Client: My target is a START domain-containing protein of the coenzyme Q-binding COQ10 type, from Pseudonocardiaceae. What is its site like?

Consultant: It spans helices, strands and loops, with hydrophobic patches set among many arginines. All structures and outcomes here are computed, and none has been checked by experiment.

Client: Here is the target: MRSYRFRSTWLVAAAPNLVFGAVVDLAGYPDWWPDVRSVRRIDDDTAELVCRATLPFELVLRLRRAVEDESAGRIRVDLSGDLEGFLAGRITDLGGTTRLEIVQEVVAHKRILRRFDRVARPVFRANHALMMGRGRRGLVAHLTNGI

And my starting minibinder, 94 residues long: LEEEIEEILGKEFKKKSKEVLKVFKKYGVKVPEDSDDPYYSDDDDETFKEFLKNGVINENFELNPEVAKQLERIFREALKEYKEKVKEAKKRNQ

Predicted structure:
Amino acid sequence: MRSYRFRSTWLVAAAPNLVFGAVVDLAGYPDWWPDVRSVRRIDDDTAELVCRATLPFELVLRLRRAVEDESAGRIRVDLSGDLEGFLAGRITDLGGTTRLEIVQEVVAHKRILRRFDRVARPVFRANHALMMGRGRRGLVAHLTNGI
Amino acid sequence: LEEEIEEILGKEFKKKSKEVLKVFKKYGVKVPEDSDDPYYSDDDDETFKEFLKNGVINENFELNPEVAKQLERIFREALKEYKEKVKEAKKRNQ
């Protein structure tokens, strides 16, 4: 099974501490990220997320906090479950706008993605890109409505 | 029933994969002529460069709005077709 590598850059018109706080608050994700359907706390560092974008299958992910360094603007979570790998974030204050750079590197363990791997890759990448777009718009709306 | 539902999903996935590739090809992204082709490359950095060059994504890795609109339509159709087929499969198993 080959890995997927994704990159995204979100420009958010909010203070860096608000962006950081929202990104590390895993329990809050369903409030602003429509593709995150539910979150269940496992322990202080680990949560189970159920994600479903437009395609009619769910990804059940376990996210484990690895790095949460607000002063350095660094976030990292380790992923297991239907995707295995990591998500890393870097937050930069651009003055009035916060830049959140996201890198993900994962192996898909979901049976449908493994079974149709040769044809699944472009569809999964497109589905992921749409999901990330909804996430960015949701975060922007969440942080502007919260003011 | 679970096996049948998985087959329905797999068929929709394969069908919509071809439609997604046609969208990318319209924007000049080099796609394999055979739908089962390994253009499905491990080299994600090269894919990103090609997508950026052809205007599929911008410098922030966001989809071009027209590409996003087409992909969303494809996936909405897939969801609708999947739901209809699953409903029919459940009726046959009653």

What does F48Y+L71Y+E72G do?

Consultant: Binder Phe48 rests on target Arg7, Leu71 on target Ala126 and Leu130, and Glu72 on target Leu130, with a salt bridge to Arg134. Predicted binding is greatly reduced. The mutant has no reliable placement, so contacts cannot tell us which substitution is responsible.

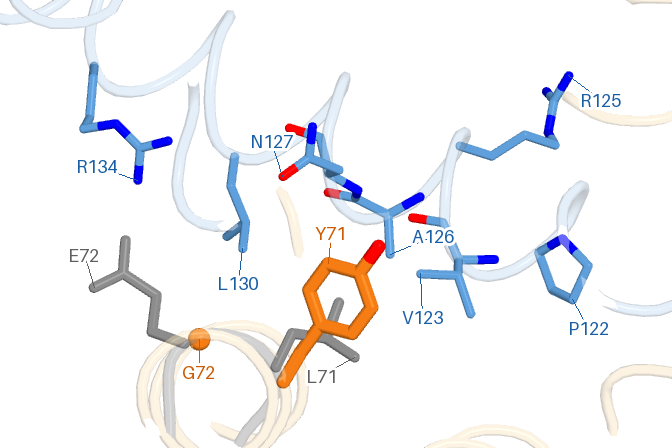
L71Y+E72G overlaid on the earlier pose, with old side chains gray, new ones orange, and target residues including Ala126, Leu130 and Arg134 blue. In every panel, a dashed line is a polar contact in that particular model; only those that persist from model to model count as bonds in the text.

Client: What about I57F?

Consultant: Binder Ile57 has no consistent partner. The substitution is computed to be unfavorable. The new ring reaches target Ala129, and the salt bridge to target Arg121 passes from binder Asp44 to Asp42, neither of which clearly explains the decline.

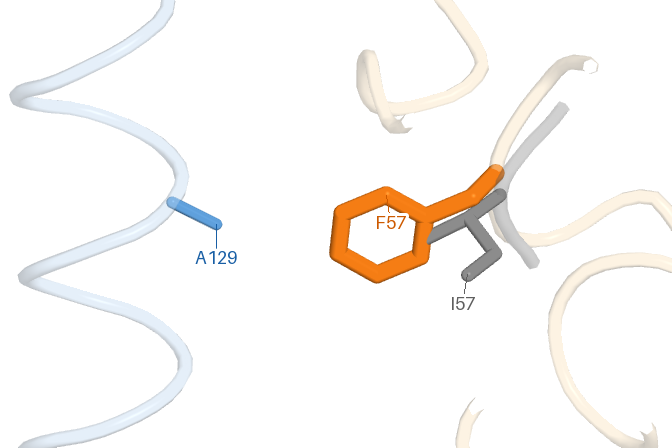
I57F beside target Ala129.

Client: And F13L+D37E+N60D?

Consultant: Binder Phe13 lies against target Phe57, Leu113, Ala120 and Val123. Binder Asp37 has no regular contact, and Asn60 shares a backbone hydrogen bond with target Thr9. Predicted affinity is lower. Leu13 meets target Leu55, Phe116, Ala120 and Phe124, Glu37 pairs with target Arg118, and Asp60 keeps the backbone bond. Binder Ser17 loses its packing against target Val119, which may contribute.

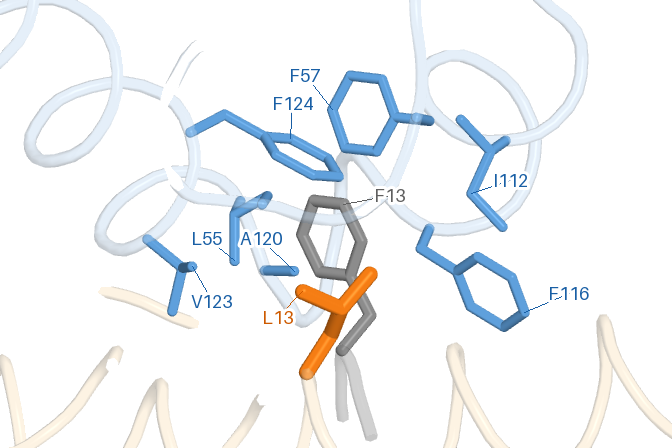
F13L among target Leu55, Phe57, Phe116, Ala120 and Phe124.

Client: How does K16L fare?

Consultant: Binder Lys16 only grazes target Val123. The substitution is predicted to be strongly deleterious. Leu16 settles against that valine, but binder Val20 moves from target Pro122 to Val123, and binder Glu6 loses its salt bridge to target Arg111. The added hydrophobic contact may pull the first helix out of position.

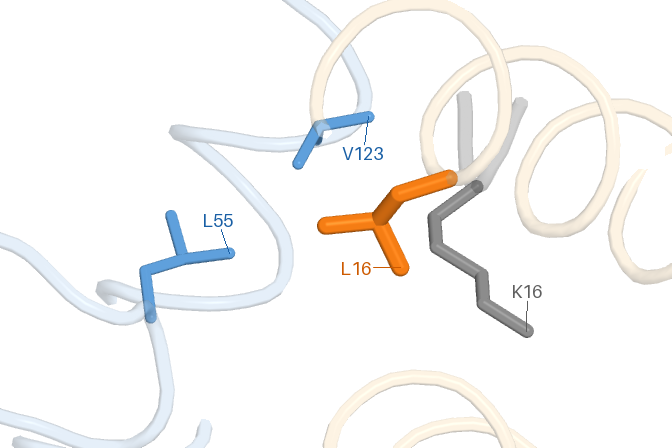
K16L with target Leu55 and Val123.

Client: What about N60D alone?

Consultant: Binder Asn60 touches target Thr9 and bonds to it backbone to backbone. Predicted binding is improved, making this the running best. The pose shifts, leaving Asp60 without a stable partner, while binder Glu6, Phe13 and Ser17 gain packing against target Ile112, Phe124 and Pro122, respectively. The benefit may come from this reseating, and negative charge plausibly suits an arginine-rich surface.

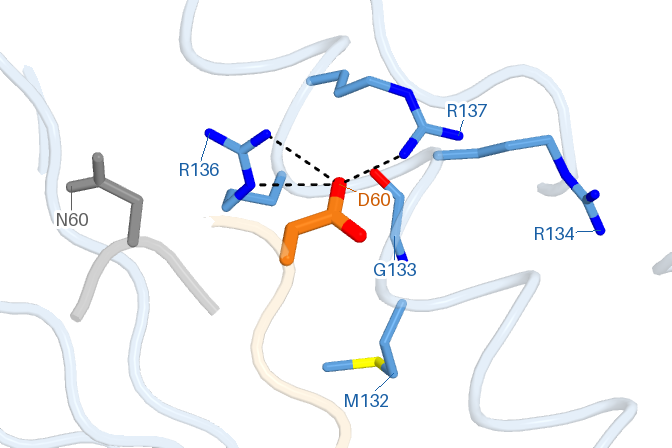
N60D near target Met132, Arg136 and Arg137, with the old binder overlaid on the new pose.

Client: What does F13H+F61W+F75K do on that background?

Consultant: Binder Phe13 sits among target Leu55, Phe57, Ile112, Ala120, Val123 and Phe124. Binder Phe61 lacks a regular partner, while Phe75 covers a patch including target Leu55, Val123 and Leu130. The mutant is predicted to be severely damaging. In a different pose, His13 meets target Arg115, Trp61 meets target Gly133, and Lys75 approaches the like charge of target Arg52. Replacing hydrophobic rings with polar groups probably undermines the interface, though the effects cannot be separated.

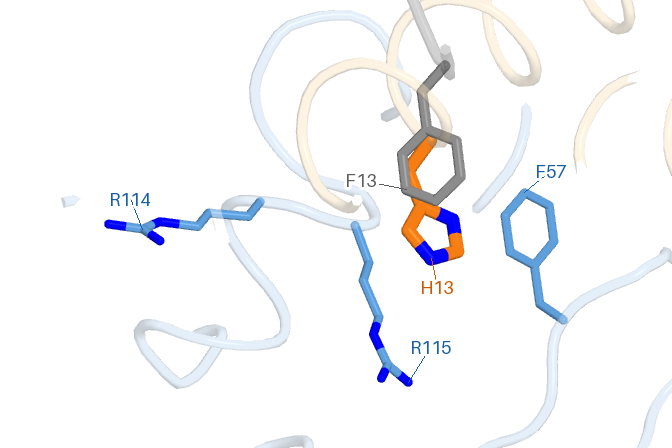
F13H with target Phe57, Arg114 and Arg115, the old binder overlaid on the new pose.

Client: And Y39F+E59D+A68V?

Consultant: Binder Tyr39 bonds through its backbone to target Glu105, Glu59 touches target Ser8 and hydrogen-bonds to Thr9, and Ala68 brushes target Leu130. Predicted affinity is much lower. The binder sits differently, with Phe39 and Asp59 disengaged and Val68 just reaching target Leu55. Losing the hold on the target's strands may be the cause.

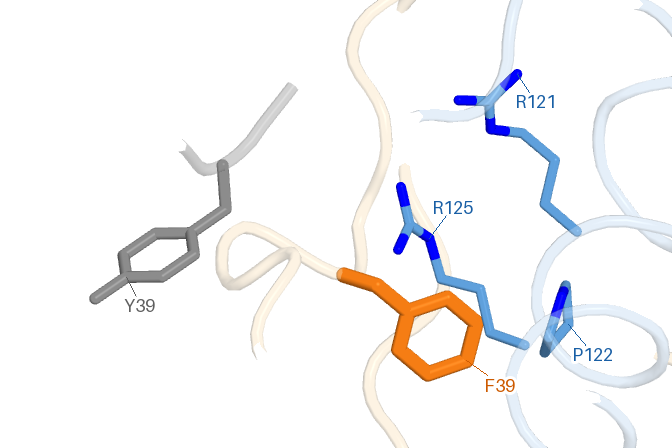
Y39F near target Arg121, Pro122 and Arg125, the old binder overlaid on the new pose.

Client: How about F13L+L52D+E59N?

Consultant: Binder Phe13 occupies its hydrophobic patch, Leu52 leans on target Arg7, and Glu59 contacts target Ser8 and Thr9. This mutant is computed to be favorable and becomes the running best. Leu13 retains target Leu55, Val123 and Phe124. Asp52 forms a salt bridge with target Arg7, while Asn59 bonds backbone to backbone with that arginine and hydrogen-bonds to target Ser8. These polar links may drive the gain, since F13L also appears in an unfavorable mutant, but no substitution is isolated.

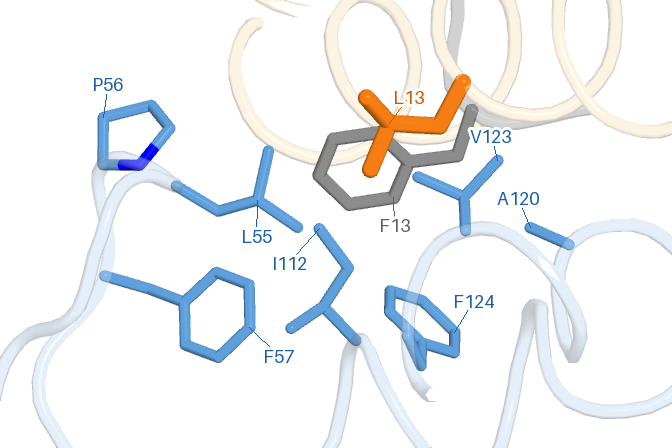
F13L amid target Leu55, Phe57, Val123 and Phe124.

Client: What happens with E3D+N54Y+L79P?

Consultant: Binder Glu3 pairs with target Arg111, Asn54 skims target Arg5, and Leu79 rests on target Pro56. Predicted binding is sharply reduced. Asp3 keeps the salt bridge and Tyr54 engages target Arg5 and Phe6, but Pro79 loses contact. Proline lacks a backbone amide hydrogen and may distort the binder's fourth helix.

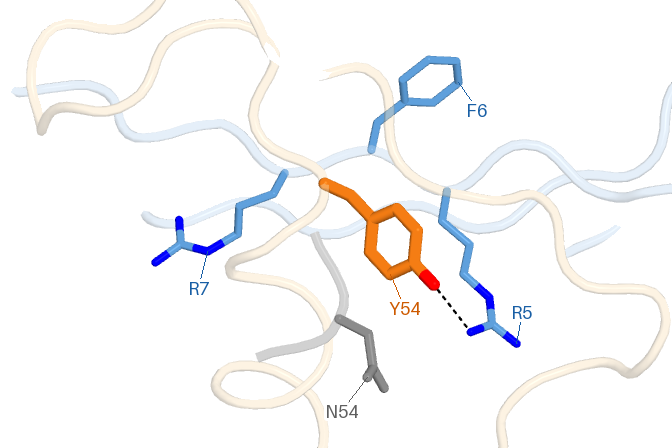
N54Y with target Arg5, Phe6 and Arg7, the old binder overlaid on the new pose.

Client: And L21F?

Consultant: Binder Leu21 lies against target Pro122. The substitution is predicted to be neutral, so the running best keeps leucine. Phe21 holds the same contact, and binder Phe24 gains one with target Arg125. Either hydrophobic side chain seems able to cover the proline.

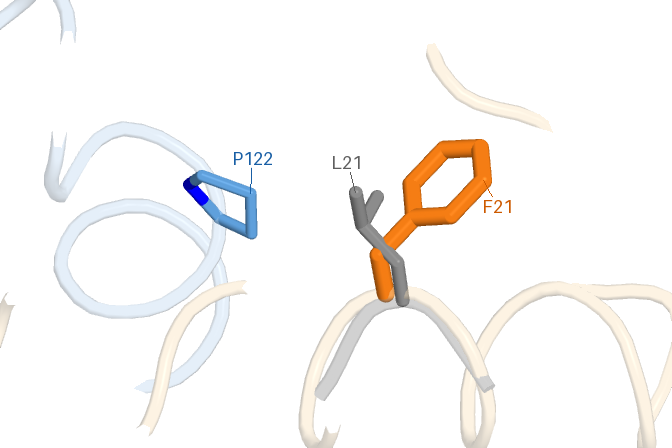
L21F beside target Pro122.

Client: What of L13Q+F24M+S35Q?

Consultant: Binder Leu13 contacts target Leu55, Val123 and Phe124, Phe24 touches target Ala126, and Ser35 hydrogen-bonds with target Ser3 and Arg5. The combination is computed to be highly unfavorable. Gln13 turns to the backbone of target Arg115, Asp117 and Arg118, while Met24 and Gln35 make only glancing contacts. As with histidine, a polar residue at position 13 leaves the hydrophobic patch, which probably accounts for part of the loss.

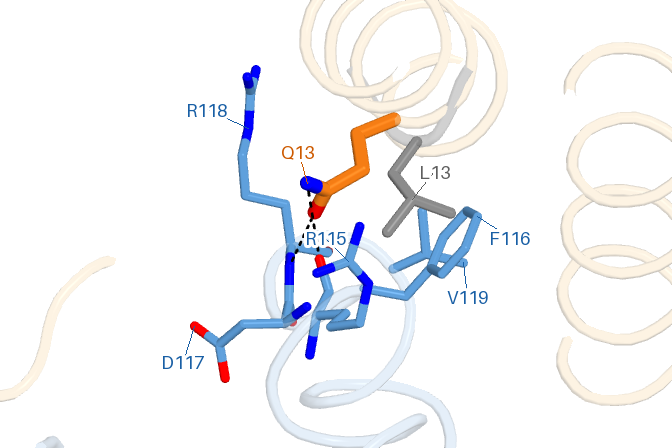
L13Q with target Arg115 through Val119, the old binder overlaid on the new pose.

Client: What does E72K do?

Consultant: In the running best, binder Glu72 rests on target Leu130. Predicted binding is essentially unchanged, and glutamate stays. Lys72 preserves that contact, presumably through its aliphatic stem, but lies near target Arg137. New salt bridges from binder Asp45 and Glu50 to target Arg90 and Arg5 may offset the repulsion.

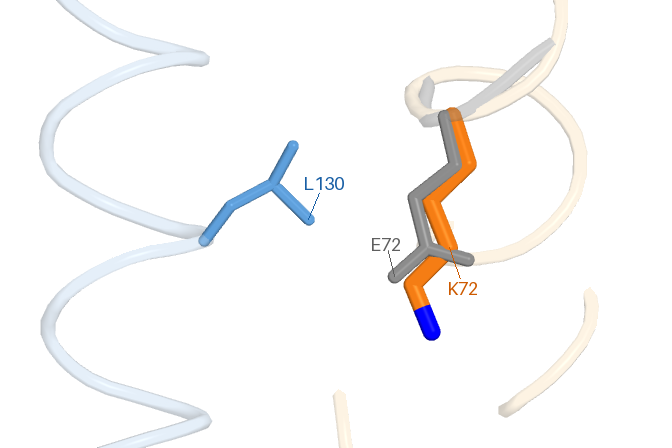
E72K beside target Leu130.

Client: And F61Y+L79Y+Y82F?

Consultant: Binder Phe61 now touches target Ala129, while Leu79 and Tyr82 both meet target Pro56. The mutant is predicted to be deleterious. Tyr79 stays on the proline, but Tyr61 and Phe82 disengage. Binder Leu9 also leaves the proline, and binder Glu62 loses its salt bridge to target Arg136. Thinner coverage of both areas is a plausible reason.

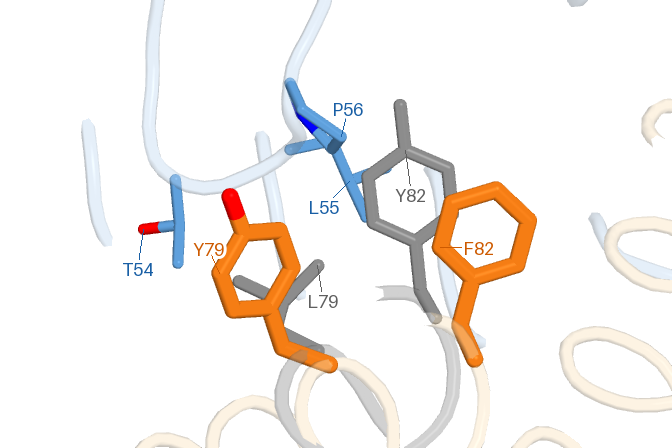
L79Y+Y82F with target Thr54, Leu55 and Pro56.

Client: How does D44F+I57F+A68V fare?

Consultant: Binder Asp44 pairs with target Arg76, and Ala68 lightly touches target Leu130. Binder Ile57 now lies against target Phe6 and Arg125, with a backbone bond to Arg7. Predicted affinity is higher, and all three substitutions join the running best. Phe44 lies against target Arg74 and Arg90, whose flat, charged groups can suit an aromatic ring. Binder Phe57 adds a backbone bond to target Arg5, and Val68 sits more fully on target Leu130. Any of these may help. I57F alone is computed to be unfavorable in the starting design, so either its context matters or its companions outweigh it.

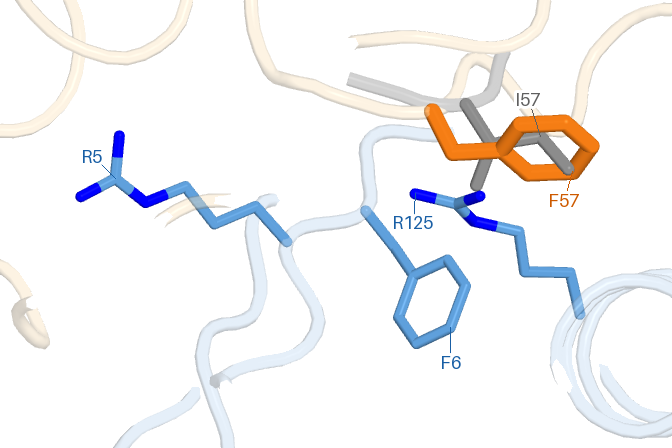
I57F with target Arg5, Phe6 and Arg125.

Client: What about L9Q+D34L+F51G?

Consultant: Binder Leu9 touches target Pro56 and Ile112, and Asp34 forms salt bridges with target Arg2, Arg121 and Arg125. Binder Phe51 spreads across target Arg5, Phe86 and Val103 through Glu105. Predicted binding is reduced. Gln9 moves to target Phe116, Leu34 keeps some packing without the salt bridges, and Gly51 loses contact. Both lost charge pairing and lost hydrophobic surface probably matter.

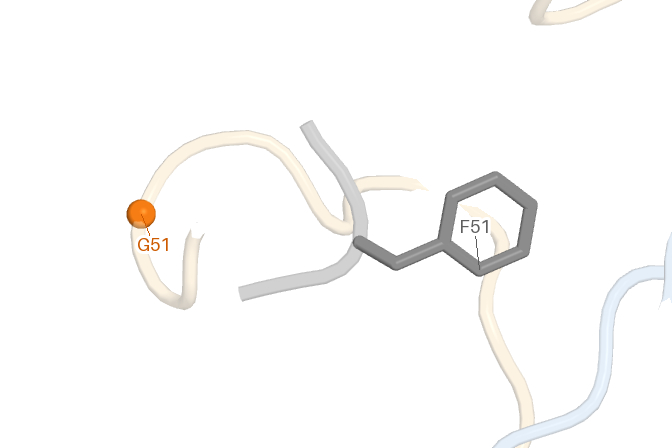
F51G, with the old binder overlaid on the new pose.

Client: Which design comes out best overall?

Consultant: The one carrying F13L+D44F+L52D+I57F+E59N+N60D+A68V. Its predicted affinity is far higher than the starting design's, and its interface is modelled with confidence.

Its sequence is: LEEEIEEILGKELKKKSKEVLKVFKKYGVKVPEDSDDPYYSDDFDETFKEFDKNGVFNNDFELNPEVVKQLERIFREALKEYKEKVKEAKKRNQ

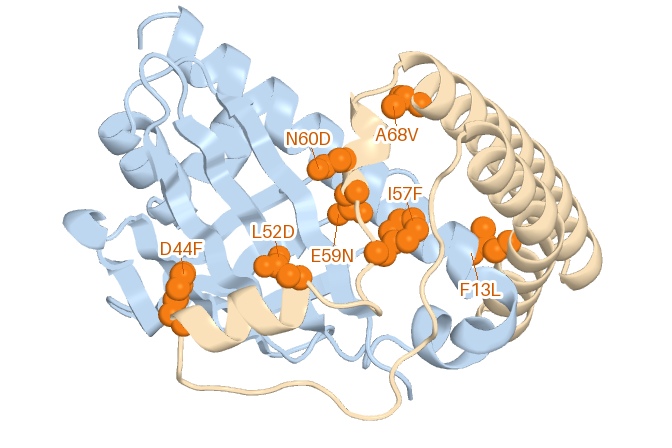
The final complex, with the target pale blue, the binder pale orange, and side chains that differ from the start as orange spheres.

Client: So what does this target want from a binder?

Consultant: The predictions favor a hydrophobic center. Binder Leu13 and Phe75 cover the patch around target Val123, and binder Val68 and Leu71 cover target Leu130. Binder Val20, Leu21 and Phe24 gather on target Pro122, with phenylalanine tolerated at 21, while binder Leu9, Leu79 and Tyr82 surround target Pro56.

Along the strands, they favor aromatic rings at binder positions 44, 48 and 51, with backbone bonds from binder 57 and 59 to the target's Arg5 to Arg7 stretch. They also favor acids facing arginines: binder Glu6 and Glu7 with target Arg115, Asp34 with target Arg2, Arg121 and Arg125, Asp52 with target Arg7, and Glu62 with target Arg136 and Arg137. Aspartate at binder 60 is the only predicted gain shown by a lone substitution.

They disfavor polar residues at binder 9, 13 or 75, proline at 79 and glycine at 51, although those warnings come from combined substitutions. Extra hydrophobic contact also needs caution: K16L adds some, yet predicted affinity is far lower.